# Mutating a minibinder against a TPR repeat protein

The target is a tetratricopeptide TPR_2 repeat protein from Nostocales.

Target sequence: MEHFPDIERGCQVSEQGTKLQPQLADTWLRHSQVLILARKHREALEALKKAWELLADCGYLQSVPAAFWLGESYRVLKNAKASKRWWEVAAQGCQELRLFNPAMADYWLGRVDVSLGG

Starting binder: SSLREYQNRYGQKATSNPEFLSEYIEKLKELLEELKEEEKNASPEEKKELKKEIKEAKDQIEVTEDYKKNGKAGFMEKKKKKRKKILKETQ

Predicted structure:
Amino acid sequence: MEHFPDIERGCQVSEQGTKLQPQLADTWLRHSQVLILARKHREALEALKKAWELLADCGYLQSVPAAFWLGESYRVLKNAKASKRWWEVAAQGCQELRLFNPAMADYWLGRVDVSLGG
Amino acid sequence: SSLREYQNRYGQKATSNPEFLSEYIEKLKELLEELKEEEKNASPEEKKELKKEIKEAKDQIEVTEDYKKNGKAGFMEKKKKKRKKILKETQ
Repeated sequence: MEHFPDIERGCQVSEQGTKLQPQLADTWLRHSQVLILARKHREALEALKKAWELLADCGYLQSVPAAFWLGESYRVLKNAKASKRWWEVAAQGCQELRLFNPAMADYWLGRVDVSLGG
Repeated sequence: SSLREYQNRYGQKATSNPEFLSEYIEKLKELLEELKEEEKNASPEEKKELKKEIKEAKDQIEVTEDYKKNGKAGFMEKKKKKRKKILKETQ
């Protein structure tokens, strides 16, 4: 049984986050996750691209999830080439992330390995 | 695996103390050579997993050497430029 059928309201809330703090990559990442749940994959892709741009100065931790979800969004949109490329970017980012947060690097590398077929 | 466990124990420690960066790289190179030797006599199934570990070790060595060479600020600046290029590449 469904517990949270009001995904459209969820999209409105996450979108407001991006309007209130458009310079924070986290608001765009959060918005992208709600859009994915709403199956609005092209909009999610645009939110993820914005998050990726904003991560230039904050670093490695958030860039790995962003790259992973870019890969997943391109997969759903039937762009296998871009999907594989972004998952490879995520995997490479995990090696960089390991210098700062090994537990998170293990978590995301595991997810990426499944996506790339092991 | 012992590679993954060593990386987790020493990776963050290496960046907190520059003296440990060289030790971490040296140990990773030792583990890499052990993995390569093990691969020589491995079954096809074992080789598949060993090749993944070998690649992971090589990548971690490269990343850590880059961090050692450029320092934290240089490493982060290089990563920022790389992220911008990647975005353009896939547009």

Every structure and change in binding described here comes from computation, not measurement.

## Step 1: D59H and V63Y

Q: The binder's D59 rests on the target's Q95, and V63 on Q95, E96 and L99. What do D59H and V63Y do?

A: They are expected to reduce affinity sharply. H59 hardly reaches Q95, while Y63 hydrogen-bonds to the target's Q92 but leaves E96 and L99. The rings may be too bulky here.

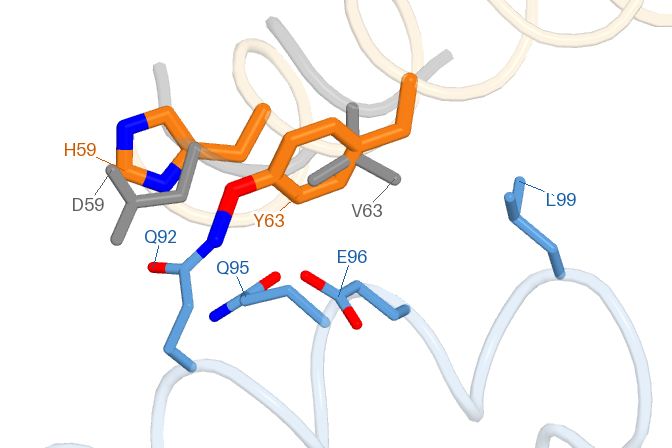
V63Y and D59H near target Q92, Q95, E96 and L99, with old side chains gray, new ones orange and target residues blue. The close-ups each come from a single predicted structure, whose polar contacts are dashed; the discussion ignores those that don't recur across predictions.

## Step 2: Q7M and G11A

Q: In the binder's first helix, Q7 lies against the target's R98, and G11 grazes R98 and L99. How do Q7M and G11A fare?

A: The pair is expected to enhance affinity, and both carry forward. M7 and A11 each pack on R98. Nonpolar groups may suit arginine's hydrocarbon stem, and alanine also favors a helix more than glycine does.

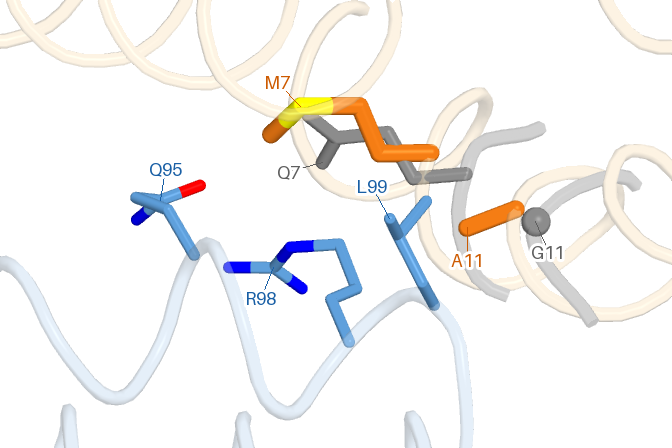
Q7M and G11A beside target Q95, R98 and L99.

## Step 3: K79M and R83Y

Q: K79 forms a salt bridge with the target's E96, while R83 contacts W52 and hydrogen-bonds to the L55 backbone. What about K79M with R83Y?

A: Predicted affinity hardly moves, so neither stays. M79 still packs on E96. Y83 keeps W52, adds the target's A56 and S63, and hydrogen-bonds to E96, perhaps offsetting the lost salt bridge.

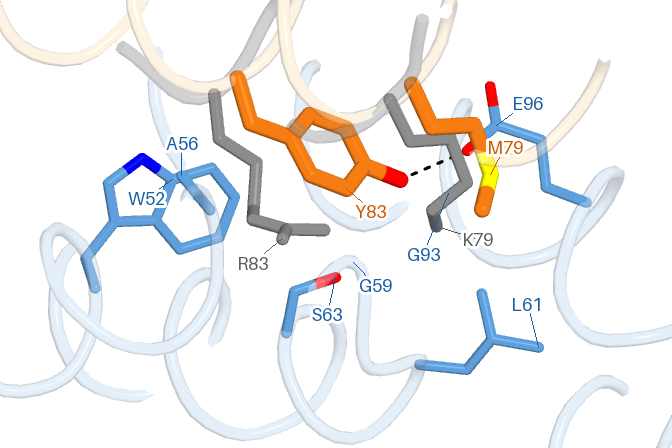
R83Y and K79M with target W52, A56, S63 and E96.

## Step 4: N8F and Q60S

Q: N8 hydrogen-bonds to the target's R98 and D106, and Q60 leans on R98. Do N8F and Q60S change anything?

A: Little difference is expected, and both are dropped. F8 trades its hydrogen bonds for packing on the target's P102 and A103, while S60 bonds to Q95. Gains and losses may cancel.

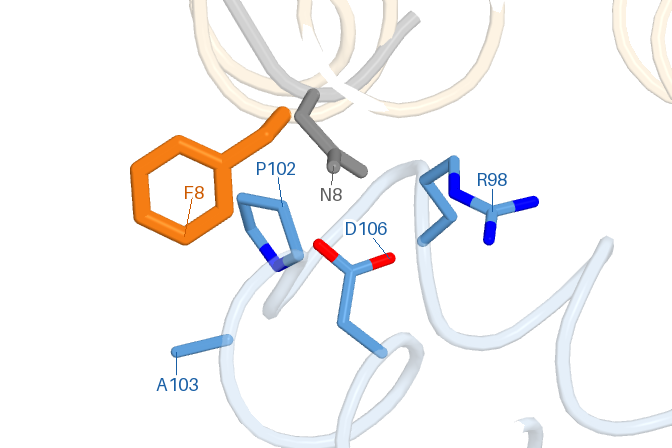
N8F among target R98, P102, A103 and D106.

## Step 5: M76T and L87N

Q: In the binder's fourth helix, M76 touches the target's F100, and L87 touches K49, W52, E53 and W86. What follows from M76T and L87N?

A: These mutations are expected to hurt badly. The complex can no longer be modelled with confidence. Smaller, more polar side chains probably cover the target's aromatic rings poorly, though either mutation could be responsible.

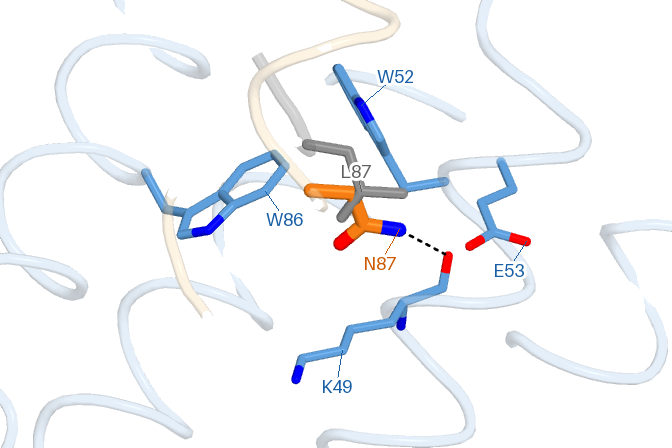
L87N with target K49, W52, E53 and W86.

## Step 6: V63H and R83F

Q: V63 sits on the target's Q95, E96 and L99, and R83 against W52. How about V63H plus R83F?

A: Expect a large drop in affinity. F83 keeps W52, but H63 loses L99, and the binder's M76 comes off F100. Since position 83 tolerated a ring in step 3, V63H is the likelier cause.

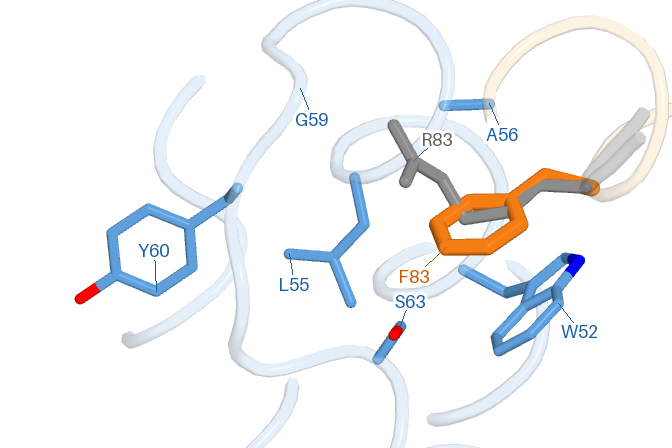
R83F near target W52, L55, A56 and S63.

## Step 7: D59S and M76L

Q: D59 packs on the target's Q95, and M76 on F100. Where do D59S and M76L lead?

A: Together they are expected to help, and they join the best design so far. S59 hydrogen-bonds to the target's Q92, and L76 stays on F100. Removing a negative charge near the target's E96 may contribute, as may leucine's less flexible side chain.

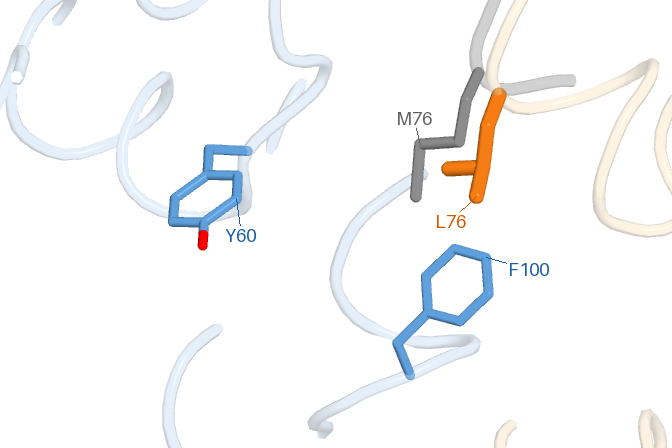
M76L beside target Y60 and F100.

## Step 8: Y10N and T15A

Q: Y10 has no lasting contact with the target, while T15 touches its L99. Do Y10N and T15A matter?

A: Affinity is expected to hold steady, and neither is kept. N10 stays off the target and A15 still meets L99, suggesting that a methyl group suffices there.

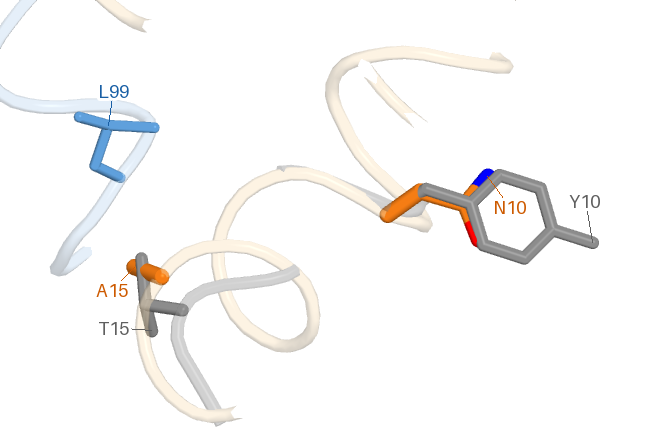
T15A and Y10N, with target L99.

## Step 9: Q12W and S59W

Q: Q12 packs on the target's F100 and P102 and hydrogen-bonds to the F100 backbone; S59 bonds to Q92. What do Q12W and S59W bring?

A: They are expected to reduce affinity. W12 retains only P102, while W59 spreads over the target's A91, Q92 and Q95. Both hydrogen bonds vanish and the binder's L76 leaves F100, so the large rings may shift the fit.

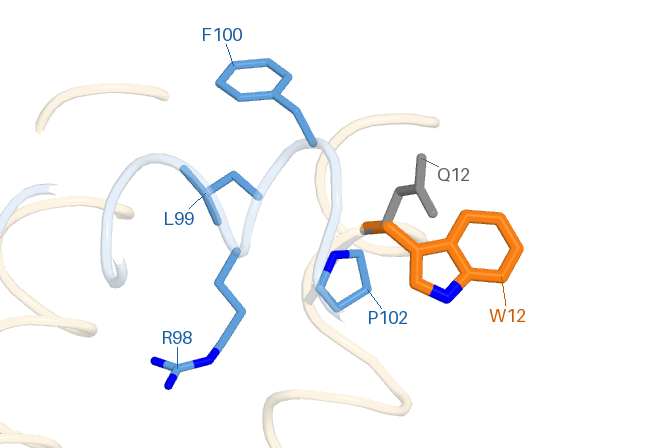
Q12W near target R98, L99, F100 and P102.

## Step 10: N70L and Q91N

Q: Neither N70 nor the binder's last residue, Q91, steadily touches the target. What happens with N70L and Q91N?

A: No real change is predicted, so both are set aside. L70 makes no steady contact and N91 only brushes the target's K49, probably too peripheral to count.

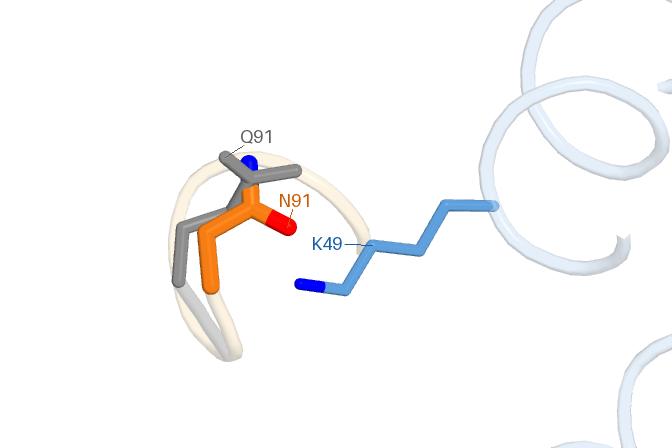
Q91N beside target K49.

## Step 11: K72M and L76F

Q: K72 and L76 both pack on the target's F100. What is the effect of K72M and L76F?

A: This combination is expected to hurt. F76 touches the target's Y60 as well as F100, but M72 nearly loses F100 and the binder's Q12 stops packing on it. The bigger ring may disturb its neighbors' fit.

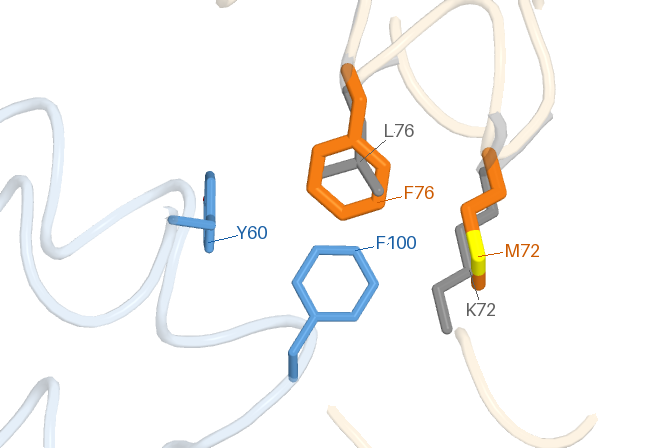
L76F and K72M with target Y60 and F100.

## Step 12: F20L and Q91N

Q: F20, in the binder's second helix, has no steady target contact, and neither does Q91. How does F20L do alongside Q91N?

A: Expected affinity stays about level, and neither is adopted. L20 remains clear of the target and N91 again skims its K49, so little changes directly at the interface.

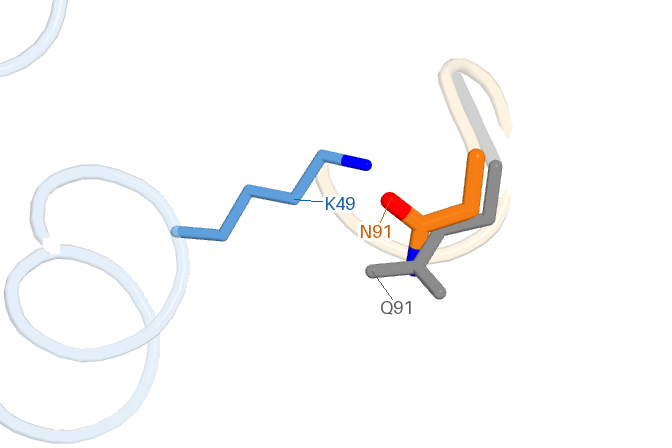
Q91N next to target K49.

## Step 13: K48M and Q60E

Q: K48 grazes the target's G117, and Q60 hydrogen-bonds to R98. What comes of K48M and Q60E?

A: A steep loss of affinity is expected. M48 drifts off the target, while E60 forms a salt bridge with R98. These contacts don't explain the loss. Both mutations make the binder more negative, which may be unfavorable near the target's acidic residues.

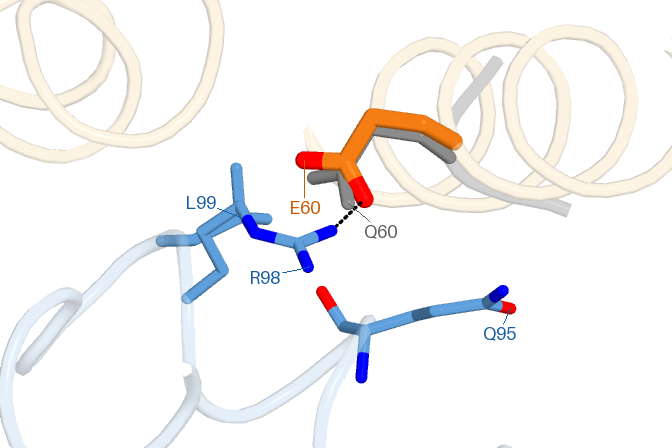
Q60E near target Q95, R98 and L99.

## Step 14: Q12M and T64V

Q: Q12 holds the target's F100 and P102, while T64 just reaches L99. What about Q12M and T64V?

A: They are expected to neither help nor hurt, and are not retained. V64 remains marginal. M12 gives up the backbone hydrogen bond but packs on L99, F100 and P102, possibly an even trade.

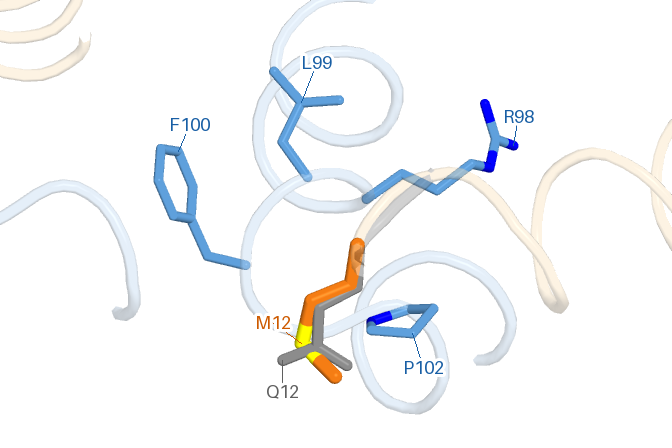
Q12M with target R98, L99, F100 and P102.

## Step 15: K80E and L87M

Q: K80 contacts the target's A56 and D57, and L87 lies on W52 and E53. How do K80E and L87M compare?

A: Predicted affinity is much the same, so the best design so far stands. E80 barely meets A56 and D57, while M87 packs on the target's K49, W52 and W86. Methionine plausibly preserves the hydrophobic cover that leucine gives.

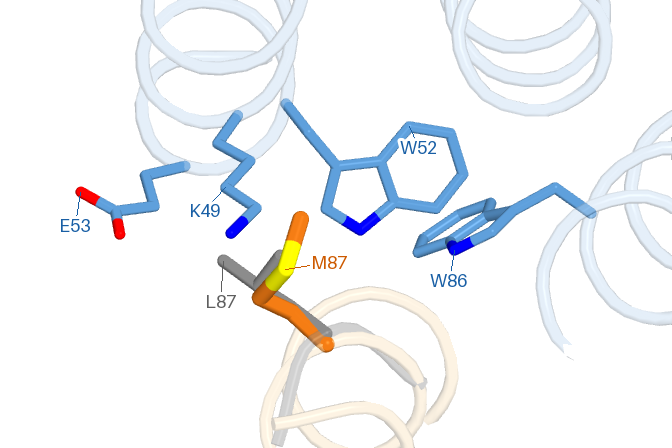
L87M among target K49, W52, E53 and W86.

## Step 16: K52Q and V63A

Q: K52 forms a salt bridge with the target's D113 and hydrogen-bonds to the G118 backbone; V63 touches Q95, E96 and L99. What do K52Q and V63A do?

A: The two are expected to reduce affinity. Q52 loses its hold on the target, A63 keeps only E96, and the binder's Y67 slips off L99. Lost charge pairing, lost packing or both could account for it.

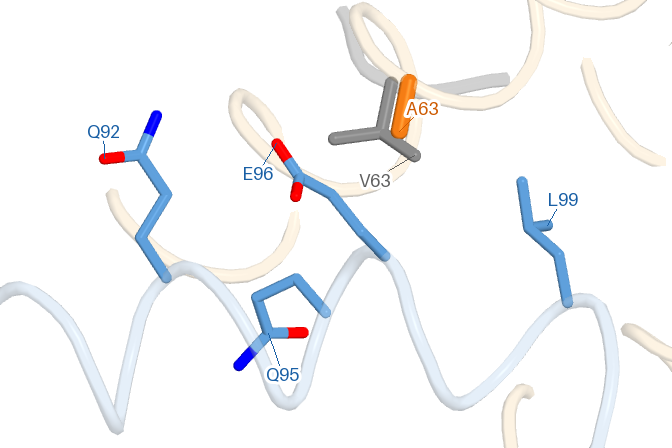
V63A beside target Q92, Q95, E96 and L99.

## What this target wants

The best design overall comes from step 7 and carries Q7M, G11A, D59S and M76L. It is expected to bind far better than the starting design.

Final binder: SSLREYMNRYAQKATSNPEFLSEYIEKLKELLEELKEEEKNASPEEKKELKKEIKEAKSQIEVTEDYKKNGKAGFLEKKKKKRKKILKETQ

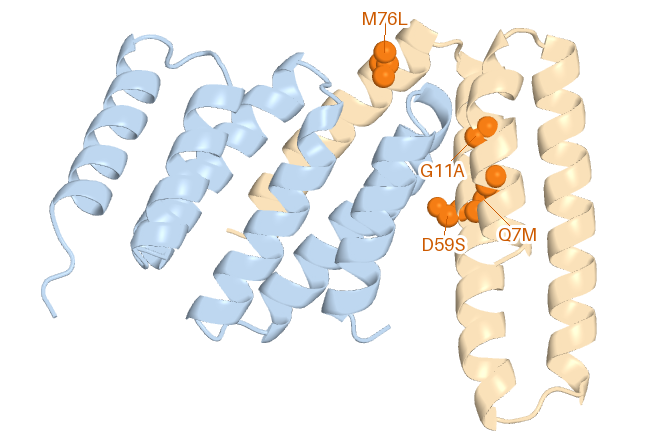
The final complex, with the target pale blue, the binder pale orange and side chains that differ from the start as orange spheres.

The predictions favor nonpolar cover for the target's R98, L99 and F100, supplied by the binder's M7, A11, V63, Y67, F75 and L76. Size appears to matter: every pair that replaces V63, whether with something larger or smaller, is expected to hurt. Leucine or methionine suits binder positions 76 and 87, the latter working with I86 to cover the target's W52 and W86.

Around these patches, the favored design has a small polar S59 bonding to the target's Q92, a neutral Q60 by R98, and K52 paired with the target's D113. Binder positions 8, 12, 15 and 83 appear more adaptable.

Because mutations come in pairs, individual effects remain inferences. Still, the predictions argue against rings at binder positions 59 and 63, phenylalanine at 76, small polar residues at 76 and 87 together, and assuming that a new salt bridge, like that of E60, will help.